The target is a DUF2605 domain-containing protein from Cyanophyceae.

Target sequence: MVPAEIPNDPELLKTILAPLLDDFSYWFERSLSALKKEQLSFMSPQEQETFMERIQQAQAEVNATKSLFNATGGHAGIEMKVLMPWHQLVRECWGVAQKNRQSKTS

Starting nanobody, numbered sequentially along its chain: QLQLVESGGGLVQAGGSMRLSCAASGFSDIFGMGWHRQAPGKQRELVAKIWLTSTEIDDSVKGRFTISRDNTKNTVYLQMNSLKVEDTAVYYCAAIAIADRGLLEYWGQGTQVTVSS

Computed backbone of the complex, before any changes:
């Protein structure tokens, strides 16, 4: 059984969430930039546009959450139901980037 | 079943190198992983942490220790070079993750690192 602790610093949740929100924003922006420059060989233009729209929506959600987090001094809660879909989308972006690199080495 | 499995600790001579590993399993999402240490008679302190991309590393080990993460294996590594006697401590793996108890910081049991002069 793995021990789990509430952090001993009451501000630790802010310390955890701030860098995580920055990382989500970074990966979504990076992914969109790459997708704007290149049509992937394994997606139709419609599939790629739909994927980009999902990323754009998530980026907007992250930016809004960062603004609220900053405006409330880090007291606004962030629900697991938004963190998990954002994390899943980042993993999808990594998978697409990997598949694209592999398609160019043959 | 949740697991944080540490390996790589032990005895090393000053100036030497050692690599710690920690593998996580049973978590829904892992957002960050890292290492803390606790020397005898001292409080536990952060050594290094890695998020999805961003890293944090304590100034006292900067340039000597490197943290890395294999996201496909949920494994974090701490490469420790130019070890000093003052690096002697129990090193704890930590994960910031979602599991059945929600979003928490989860801890391993720790591994002893002893640096002899």
């Amino acid at each position: 059984m793995v021990p789990a602790e509430i952090p001993n610093d009451p501000e630790l949740l802010k310390t955890i969430l701030a860098p995580l929100l920055d990382d989500f924003s970074y990966w979504f922006e990076r992914s969109l930039s790459a997708l704007k420059k290149e049509q992937l060989s394994f997606m139709s233009p419609q599939e790629q546009e739909t994927f980009m729209e999902r990323i754009q929506q998530a980026q907007a959600e992250v930016n809004a959450t960062k603004s609220l987090f900053n405006a409330t001094g880090g007291h606004a809660g962030i629900e697991m139901k938004v963190l998990m879909p954002w994390h899943q989308l980042v993993r999808e972006c990594w998978g697409v980037a990997q598949k694209n690199r592999q398609s160019k080495t043959s | 079943q949740l697991q944080l499995v540490e390996s790589g600790g032990g005895l090393v001579q000053a100036g030497g190198s050692m690599r710690l590993s920690c593998a996580a399993s049973g978590f829904s999402d892992i957002f960050g992983m890292g290492w803390h240490r606790q020397a005898p008679g001292k409080q536990r302190e952060l050594v290094a942490k890695i998020w999805l991309t961003s890293t944090e590393i304590d100034d006292s080990v900067k340039g000597r220790f490197t943290i890395s993460r294999d996201n496909t294996k949920n494994t974090v590594y701490l490469q420790m070079n130019s070890l000093k006697v003052e690096d002697t401590a129990v090193y704890y793996c930590a994960a910031i993750a979602i599991a059945d108890r929600g979003l928490l910081e989860y801890w391993g049991q720790g591994t002893q690192v002893t640096v002899s002069s």

Every structure and binding outcome here is a computed prediction, with no measurement behind it.

Round 1. Are L52Y, I96Q, G102P and Y106K together a gain, a loss or neutral for predicted binding? In the starting binder, our first parent, L52 sits against target L20, D23, F24 and W94. Binder I96 meets target I16, G102 grazes target M80, and Y106 rests on target V2 and A4.

Result: A predicted loss, so the parent stays. The variant has no reliable pose, leaving no contacts to explain why.

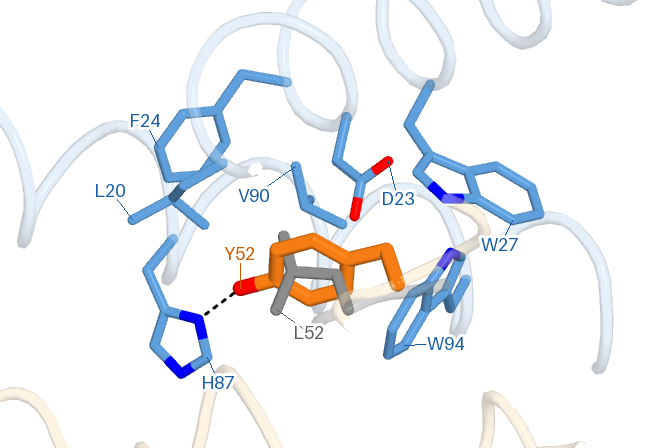
L52Y near target L20, D23, F24 and W94, with the old side chain gray, the new one orange and target residues blue. In every panel, a dashed line is a polar contact in that particular model; only those that persist from model to model count as bonds in the text.

Round 2. What happens to modelled binding with D29H and F31Y, both in CDR1? Binder D29 hydrogen-bonds to target H87, while F31 lies against target L20, F24, L83 and H87.

Result: Predicted binding increases, and both edits carry forward. The pose shifts: H29 meets target W94, and Y31 hydrogen-bonds to target H87 while staying against L20 and F24. Tyrosine may suit this partly polar patch, but neither edit is tested alone.

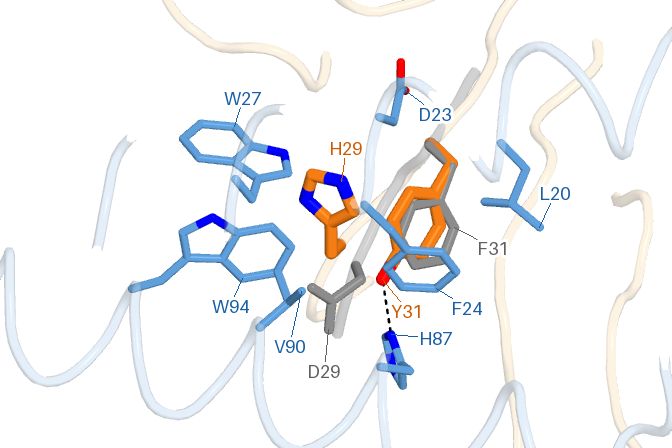
F31Y and D29H near target L20, F24, H87 and W94, with the old binder laid onto the new pose.

Round 3. How does computed binding shift, if at all, with D100V, L103W, L104W and E105I in CDR3? Binder D100 skims target M84, L103 contacts target I6 and L20, and L104 contacts target P3 and E5. The backbone of E105 pairs with that of target A4.

Result: It shifts sharply downward in the prediction, and the parent stays. No dependable pose emerges. Adjacent tryptophans may be too bulky where leucines fitted.

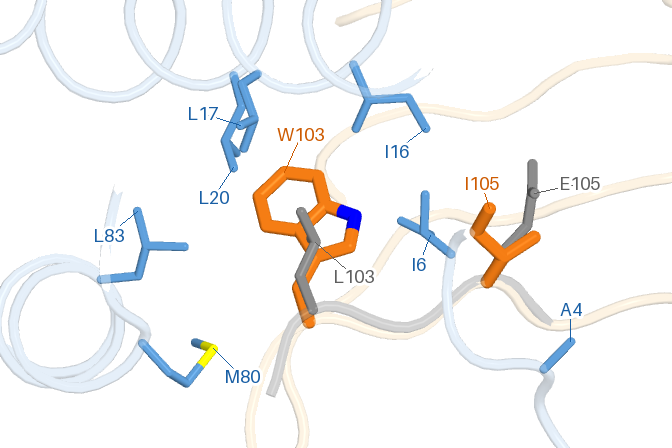
L103W and E105I near target A4, I6 and L20, with the variant laid onto the earlier design's pose.

Round 4. Are S28D and Y31L favorable for predicted binding? Binder S28 only brushes target H87 and R91. Y31 leans on target L20, F24 and H87, hydrogen-bonding to the histidine.

Result: Yes, they are predicted to be strongly favorable, and both join the parent. In a shifted pose, D28 makes a backbone hydrogen bond with target R91, and L31 nestles against target L20 and H87. Binder H29 leaves target W94 for M84 and H87, hydrogen-bonding to the latter. The smaller leucine may let CDR1 settle differently, though the credit belongs to the pair.

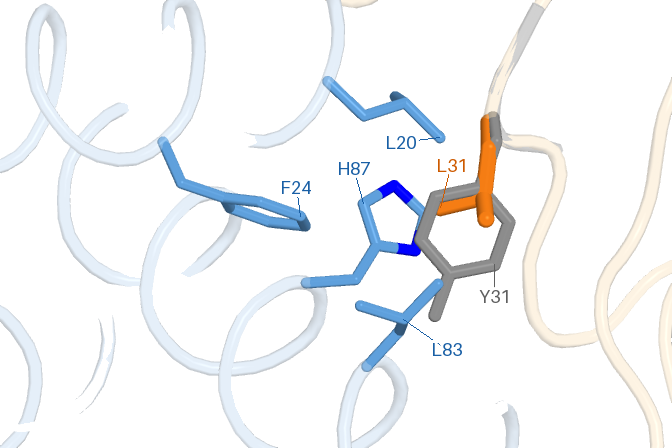
Y31L near target L20, F24, L83 and H87, with the old binder laid onto the new pose.

Round 5. Is a variant with D28F and L52F predicted to bind less well than the parent? D28 has its backbone bond to target R91. In CDR2, L52 contacts target D23, F24 and W94, with backbone hydrogen bonds to D23 and W27.

Result: Yes, it is predicted to bind far less well, so both edits are dropped. F52 lies against target L20, D23, W27 and W94 but no longer F24, and F28 loses the R91 bond. Binder W51 also loses target L20, suggesting that the added bulk disturbs the surrounding fit.

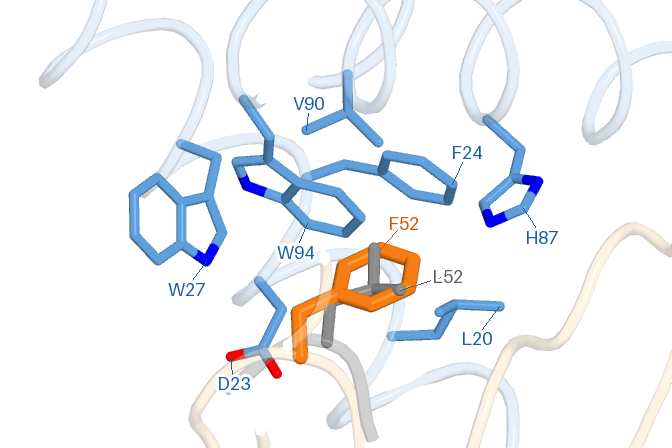
L52F among target L20, D23, F24, W27 and W94.

Round 6. Gain, loss or neutral for D28N, W51V, T53K and I96F? Binder D28 bonds to target R91, W51 covers target I16, P19 and L20, T53 lies along target D23, Y26 and W27, and I96 touches target I6.

Result: A large predicted loss, and the parent stands. The variant cannot be placed with confidence. Valine plausibly covers the hydrophobic patch less well than tryptophan, but any of the edits could contribute.

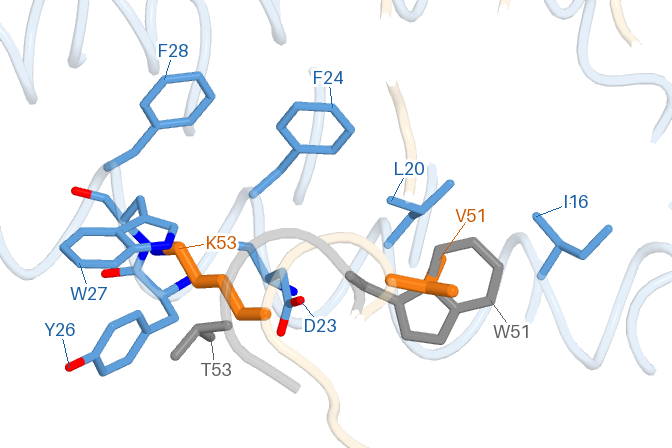
W51V and T53K near target I16, L20, D23, Y26 and W27, with the variant laid onto the earlier design's pose.

Round 7. What happens to modelled binding if W51A and T53R go in? W51 spreads its rings over target I16, P19 and L20. T53 contacts target D23, Y26 and W27, with a backbone hydrogen bond to D23.

Result: Predicted binding decreases, and neither edit is kept. The pose moves, and R53 adds a hydrogen bond to target Y26, but A51 reaches only target L20. The lost hydrophobic cover may outweigh the new bond.

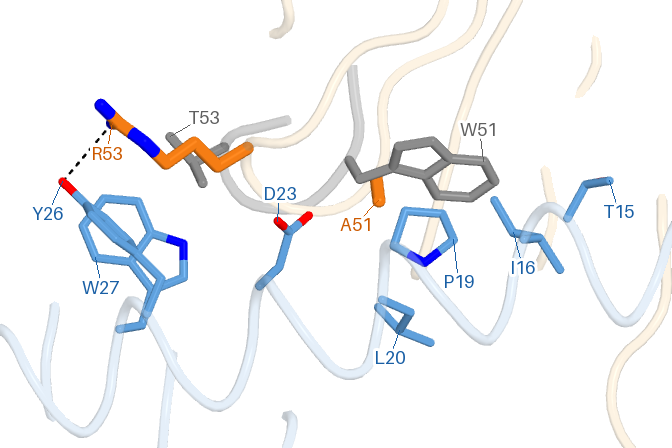
T53R and W51A near target I16, P19, L20, D23, Y26 and W27.

Round 8. Which way, if any, does predicted binding move with I30Q and D100Y? Binder I30 makes a backbone hydrogen bond with target H87, while D100 has no lasting contact with the target.

Result: Modelled binding moves steeply downward, so the parent stays. Y100 finds no steady partner, Q30 scarcely reaches target H87, and binder H29 loses its own hydrogen bond to that histidine. Isoleucine may help hold CDR1 in shape, a job that polar glutamine could do poorly.

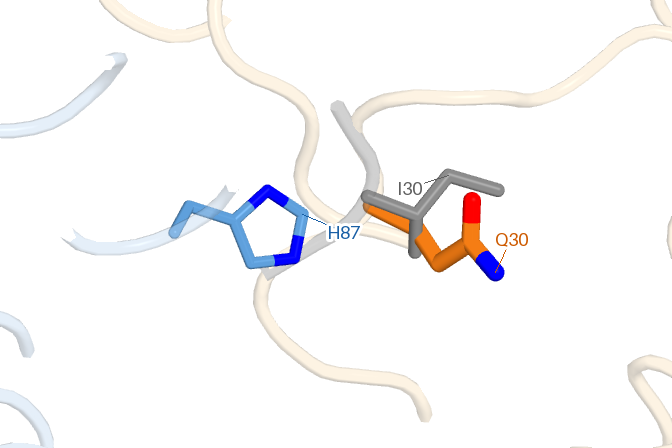
I30Q beside target H87.

Round 9. Is the combination of W51A, S54T, E56K and E105A favorable? W51 covers target I16, P19 and L20, S54 hydrogen-bonds to target D23, and E56 grazes target T15 and P19. E105 pairs backbones with target A4 and touches I6.

Result: No, it is predicted to be unfavorable and is set aside. In a shifted pose, T54 keeps the D23 bonds and adds target P19, while A105 loses the A4 pairing. A51 reaches the same target residues as tryptophan, but a methyl group presumably buries much less of them.

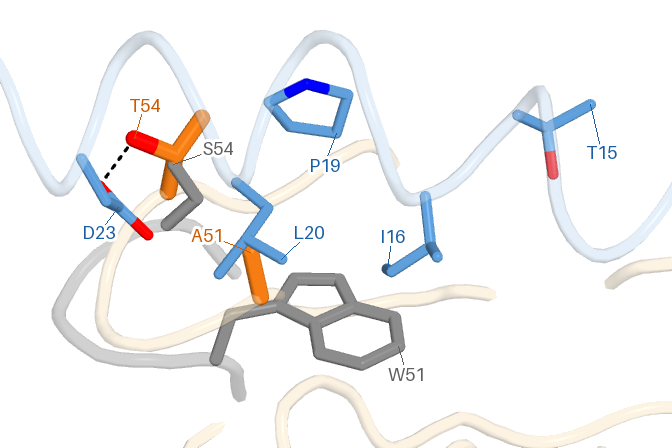
W51A and S54T near target I16, P19, L20 and D23.

Round 10. Would a variant with H29L and W51R be predicted to bind less well than the parent? H29 rests on target M84 and H87 and hydrogen-bonds to H87. W51 lies over target I16, P19 and L20.

Result: Yes, it is expected to bind much less well, and the parent holds. There is no trustworthy pose to inspect. Chemically, a leucine side chain cannot hydrogen-bond, and arginine brings charge to a nonpolar patch, so either could hurt.

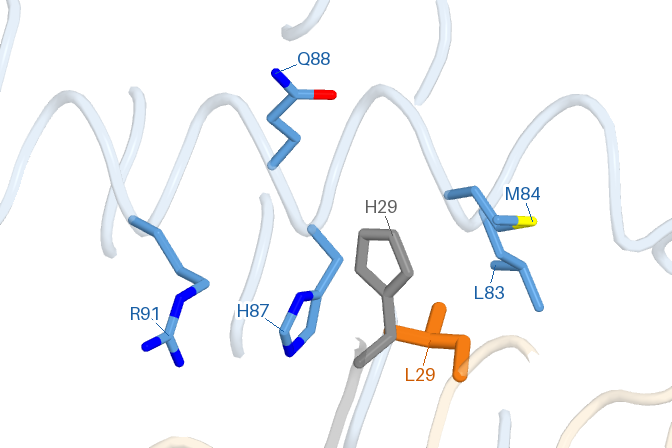
H29L near target M84, H87 and Q88.

Round 11. Do I98Y and G102H count as a gain, a loss or neutral? Within CDR3, I98 sits against target M84, and G102 makes only glancing contact with target M80.

Result: A large computed loss, so both are discarded. Without a reliable pose the cause is uncertain, though the new rings may crowd the loop against the target helix.

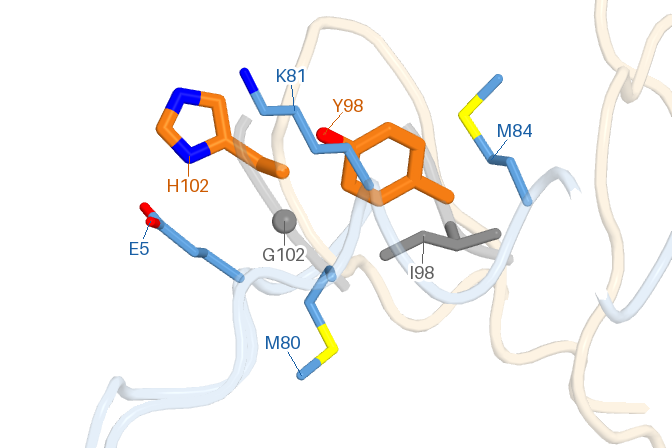
I98Y and G102H near target E5, M80, K81 and M84.

Round 12. What do T53R, S54T, R101D and G102K do to modelled binding? T53 lies along target D23, Y26 and W27, and S54 hydrogen-bonds to target D23. Binder R101 and G102 only skim target E5 and M80, respectively.

Result: Predicted binding increases, and all four edits enter the parent. D101 lies against target M80 and K81 and hydrogen-bonds to their backbone, while K102 meets target E5. R53 stays on target Y26 and W27, and T54 adds target P19. Aspartate often suits the exposed backbone amides at the start of a helix, which may help here, though no edit is isolated. T53R and S54T each lost earlier alongside W51A, which casts further suspicion on that alanine.

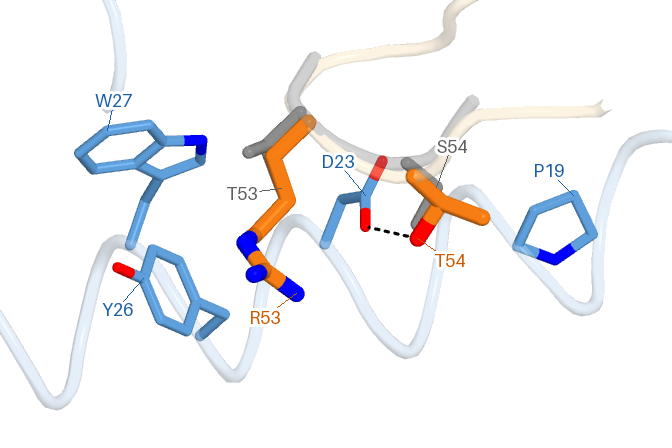
T53R and S54T near target P19, D23, Y26 and W27.

Round 13. Does predicted binding shift with W51I and Y106V, and if so, how? W51 covers target I16, P19 and L20, and Y106 rests on target M1 and P3.

Result: It shifts far downward in the model, and the parent stays. No convincing pose is found. Both edits trade a broad aromatic ring system for a smaller branched side chain, so being hydrophobic may not be enough.

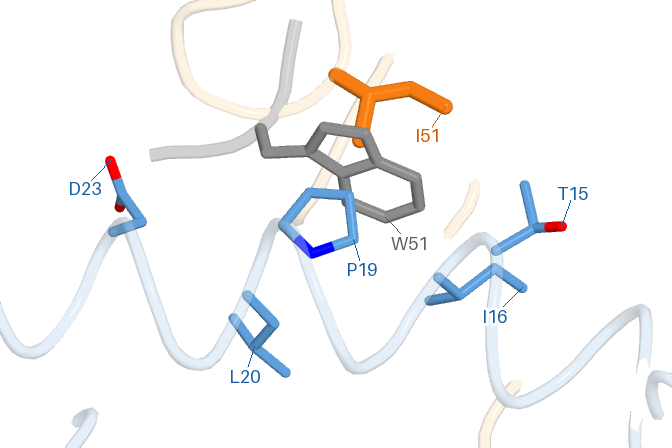
W51I near target I16, P19 and L20.

Round 14. Are F27L and L104Y a favorable change? Binder F27 just brushes target M1, while L104 contacts target P3 and E5.

Result: Predicted to be about neutral, so the parent is kept. Y104 has the same partners as leucine, L27 has no steady target contact, and binder K102 gains a salt bridge with target E5. That bridge brings no clear net benefit, perhaps because water competes for the charges.

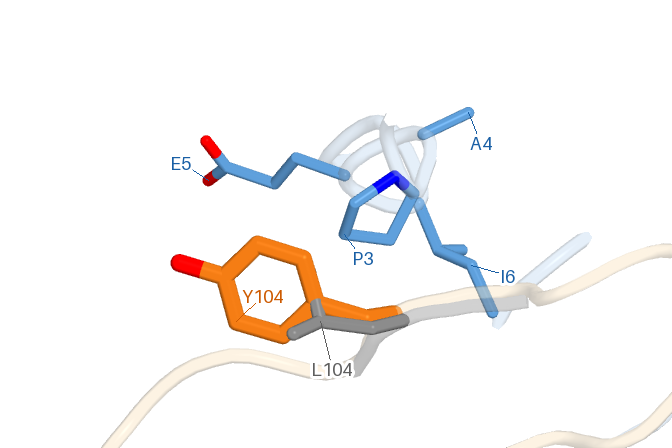
L104Y beside target P3, A4, E5 and I6.

Round 15. Would H29L, L31F, R53K and T54R weaken predicted binding relative to the parent? H29 touches target M84, H87 and Q88, hydrogen-bonding to H87, and L31 contacts target L20, L83 and H87. R53 lies on target Y26 and W27, and T54 touches target P19 and hydrogen-bonds to D23.

Result: Yes, predicted binding is far weaker, and none is kept. The pose shifts, and R54 gains a salt bridge with target D22 but keeps only the backbone bond to D23. L29 lacks the H87 hydrogen bond, and binder D28 loses its bond to target R91. The new charge pair apparently cannot make up for the disruption.

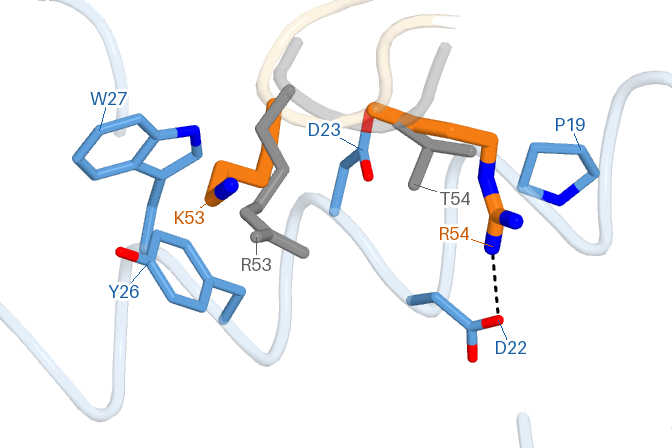
R53K and T54R near target P19, D22, D23, Y26 and W27.

Round 16. Gain, loss or neutral for H29Y, W51Y, L52H and L103Y? H29 bonds to target H87, W51 covers target I16, P19 and L20, and L52 nestles among target L20, D23, F24, H87 and W94. L103 contacts target I6, I16 and M80, pairing backbones with I6.

Result: A large predicted loss, leaving the parent in place. The pose is too uncertain to read, and with several well-connected positions changed at once, no single edit can be blamed.

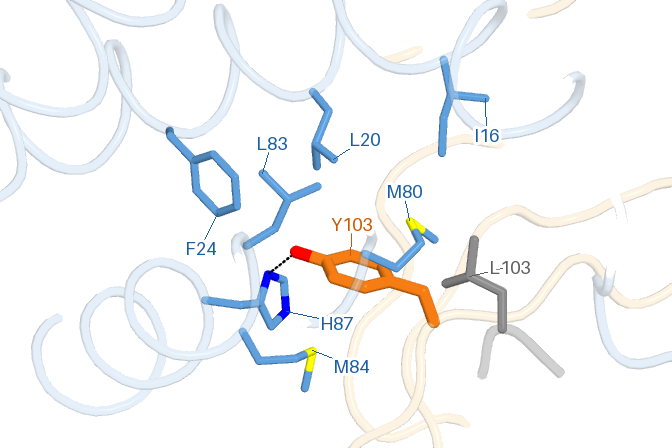
L103Y near target I16, L20, M80 and L83.

Round 17. What becomes of computed binding with L52G, D101L, L104F and Y106F? L52 occupies the site around target F24 and W94, and D101 bonds to the backbone of target M80 and K81. L104 touches target P3 and E5, and Y106 touches target M1 and P3.

Result: Predicted binding decreases sharply, and the edits are dropped. No reliable pose is available. Removing the side chain at 52 and the carboxylate at 101 seem likelier causes than L104F, since a ring at 104 was tolerated in round 14.

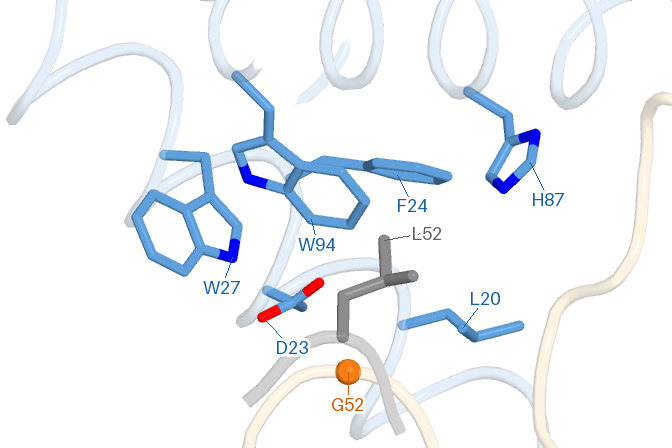
L52G among target L20, D23, F24, H87 and W94.

Round 18. How does modelled binding shift, if at all, with I30V and I98L? I30 has a backbone hydrogen bond with target H87, and I98 lies against target M80, L83 and M84.

Result: Predicted binding hardly shifts, and the parent stays. L98 keeps the same partners, while V30 only grazes target H87 and binder L31 loses target L83. Similar aliphatic side chains seem acceptable, and the backbone bond at 30 looks dispensable, so its loss alone probably does not explain round 8.

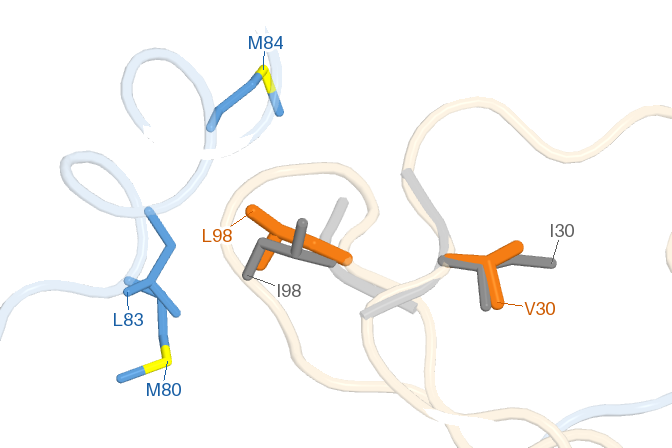
I98L and I30V with target M80, L83 and M84.

The best design overall comes from round 12. It carries S28D, D29H, F31L, T53R, S54T, R101D and G102K relative to the start, and it is predicted to bind far better, with a confidently modelled interface.

Final sequence: QLQLVESGGGLVQAGGSMRLSCAASGFDHILGMGWHRQAPGKQRELVAKIWLRTTEIDDSVKGRFTISRDNTKNTVYLQMNSLKVEDTAVYYCAAIAIADDKLLEYWGQGTQVTVSS

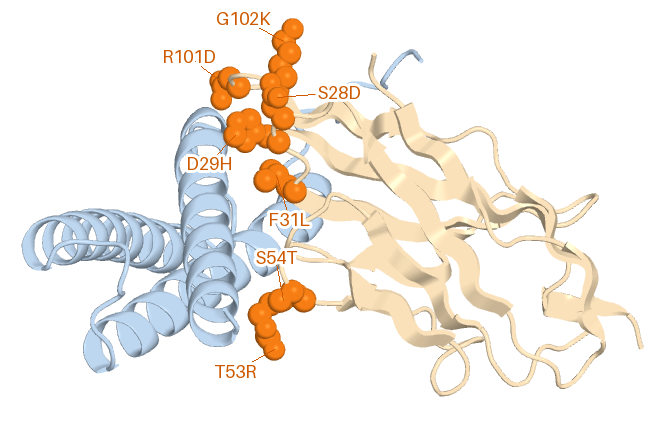
The whole final complex, with the target pale blue, the binder pale orange and side chains that differ from the start as orange spheres.

So what does this target want? The predictions favor hydrophobic cover on its helices, edged with hydrogen bonds, although every edit came with others and the advice for single positions is inferred. In CDR2, they favor tryptophan at 51 over target I16, P19 and L20, and leucine at 52 against target F24 and W94. Every variant replacing either fares worse. Arginine fits at 53 along target Y26 and W27, and a small hydroxyl side chain at 54 serves target D23.

In CDR1, the favored arrangement surrounds target H87: aspartate at 28 near target R91, a hydrogen-bonding histidine at 29, isoleucine or valine at 30, and leucine at 31. In CDR3, it is isoleucine or leucine at 98 against target M80, L83 and M84, aspartate at 101 by the start of that helix, and lysine at 102 near target E5. Binder residues 103 to 106 run along the target's N-terminal tail, with backbone pairing at 103 and 105 and room for tyrosine at 104.

The predictions argue against shrinking binder W51, resizing L52, replacing H29, putting a polar side chain at 30, or adding bulky rings at 28, 98 or 103. They also favor keeping this existing network over trading parts of it for a new salt bridge.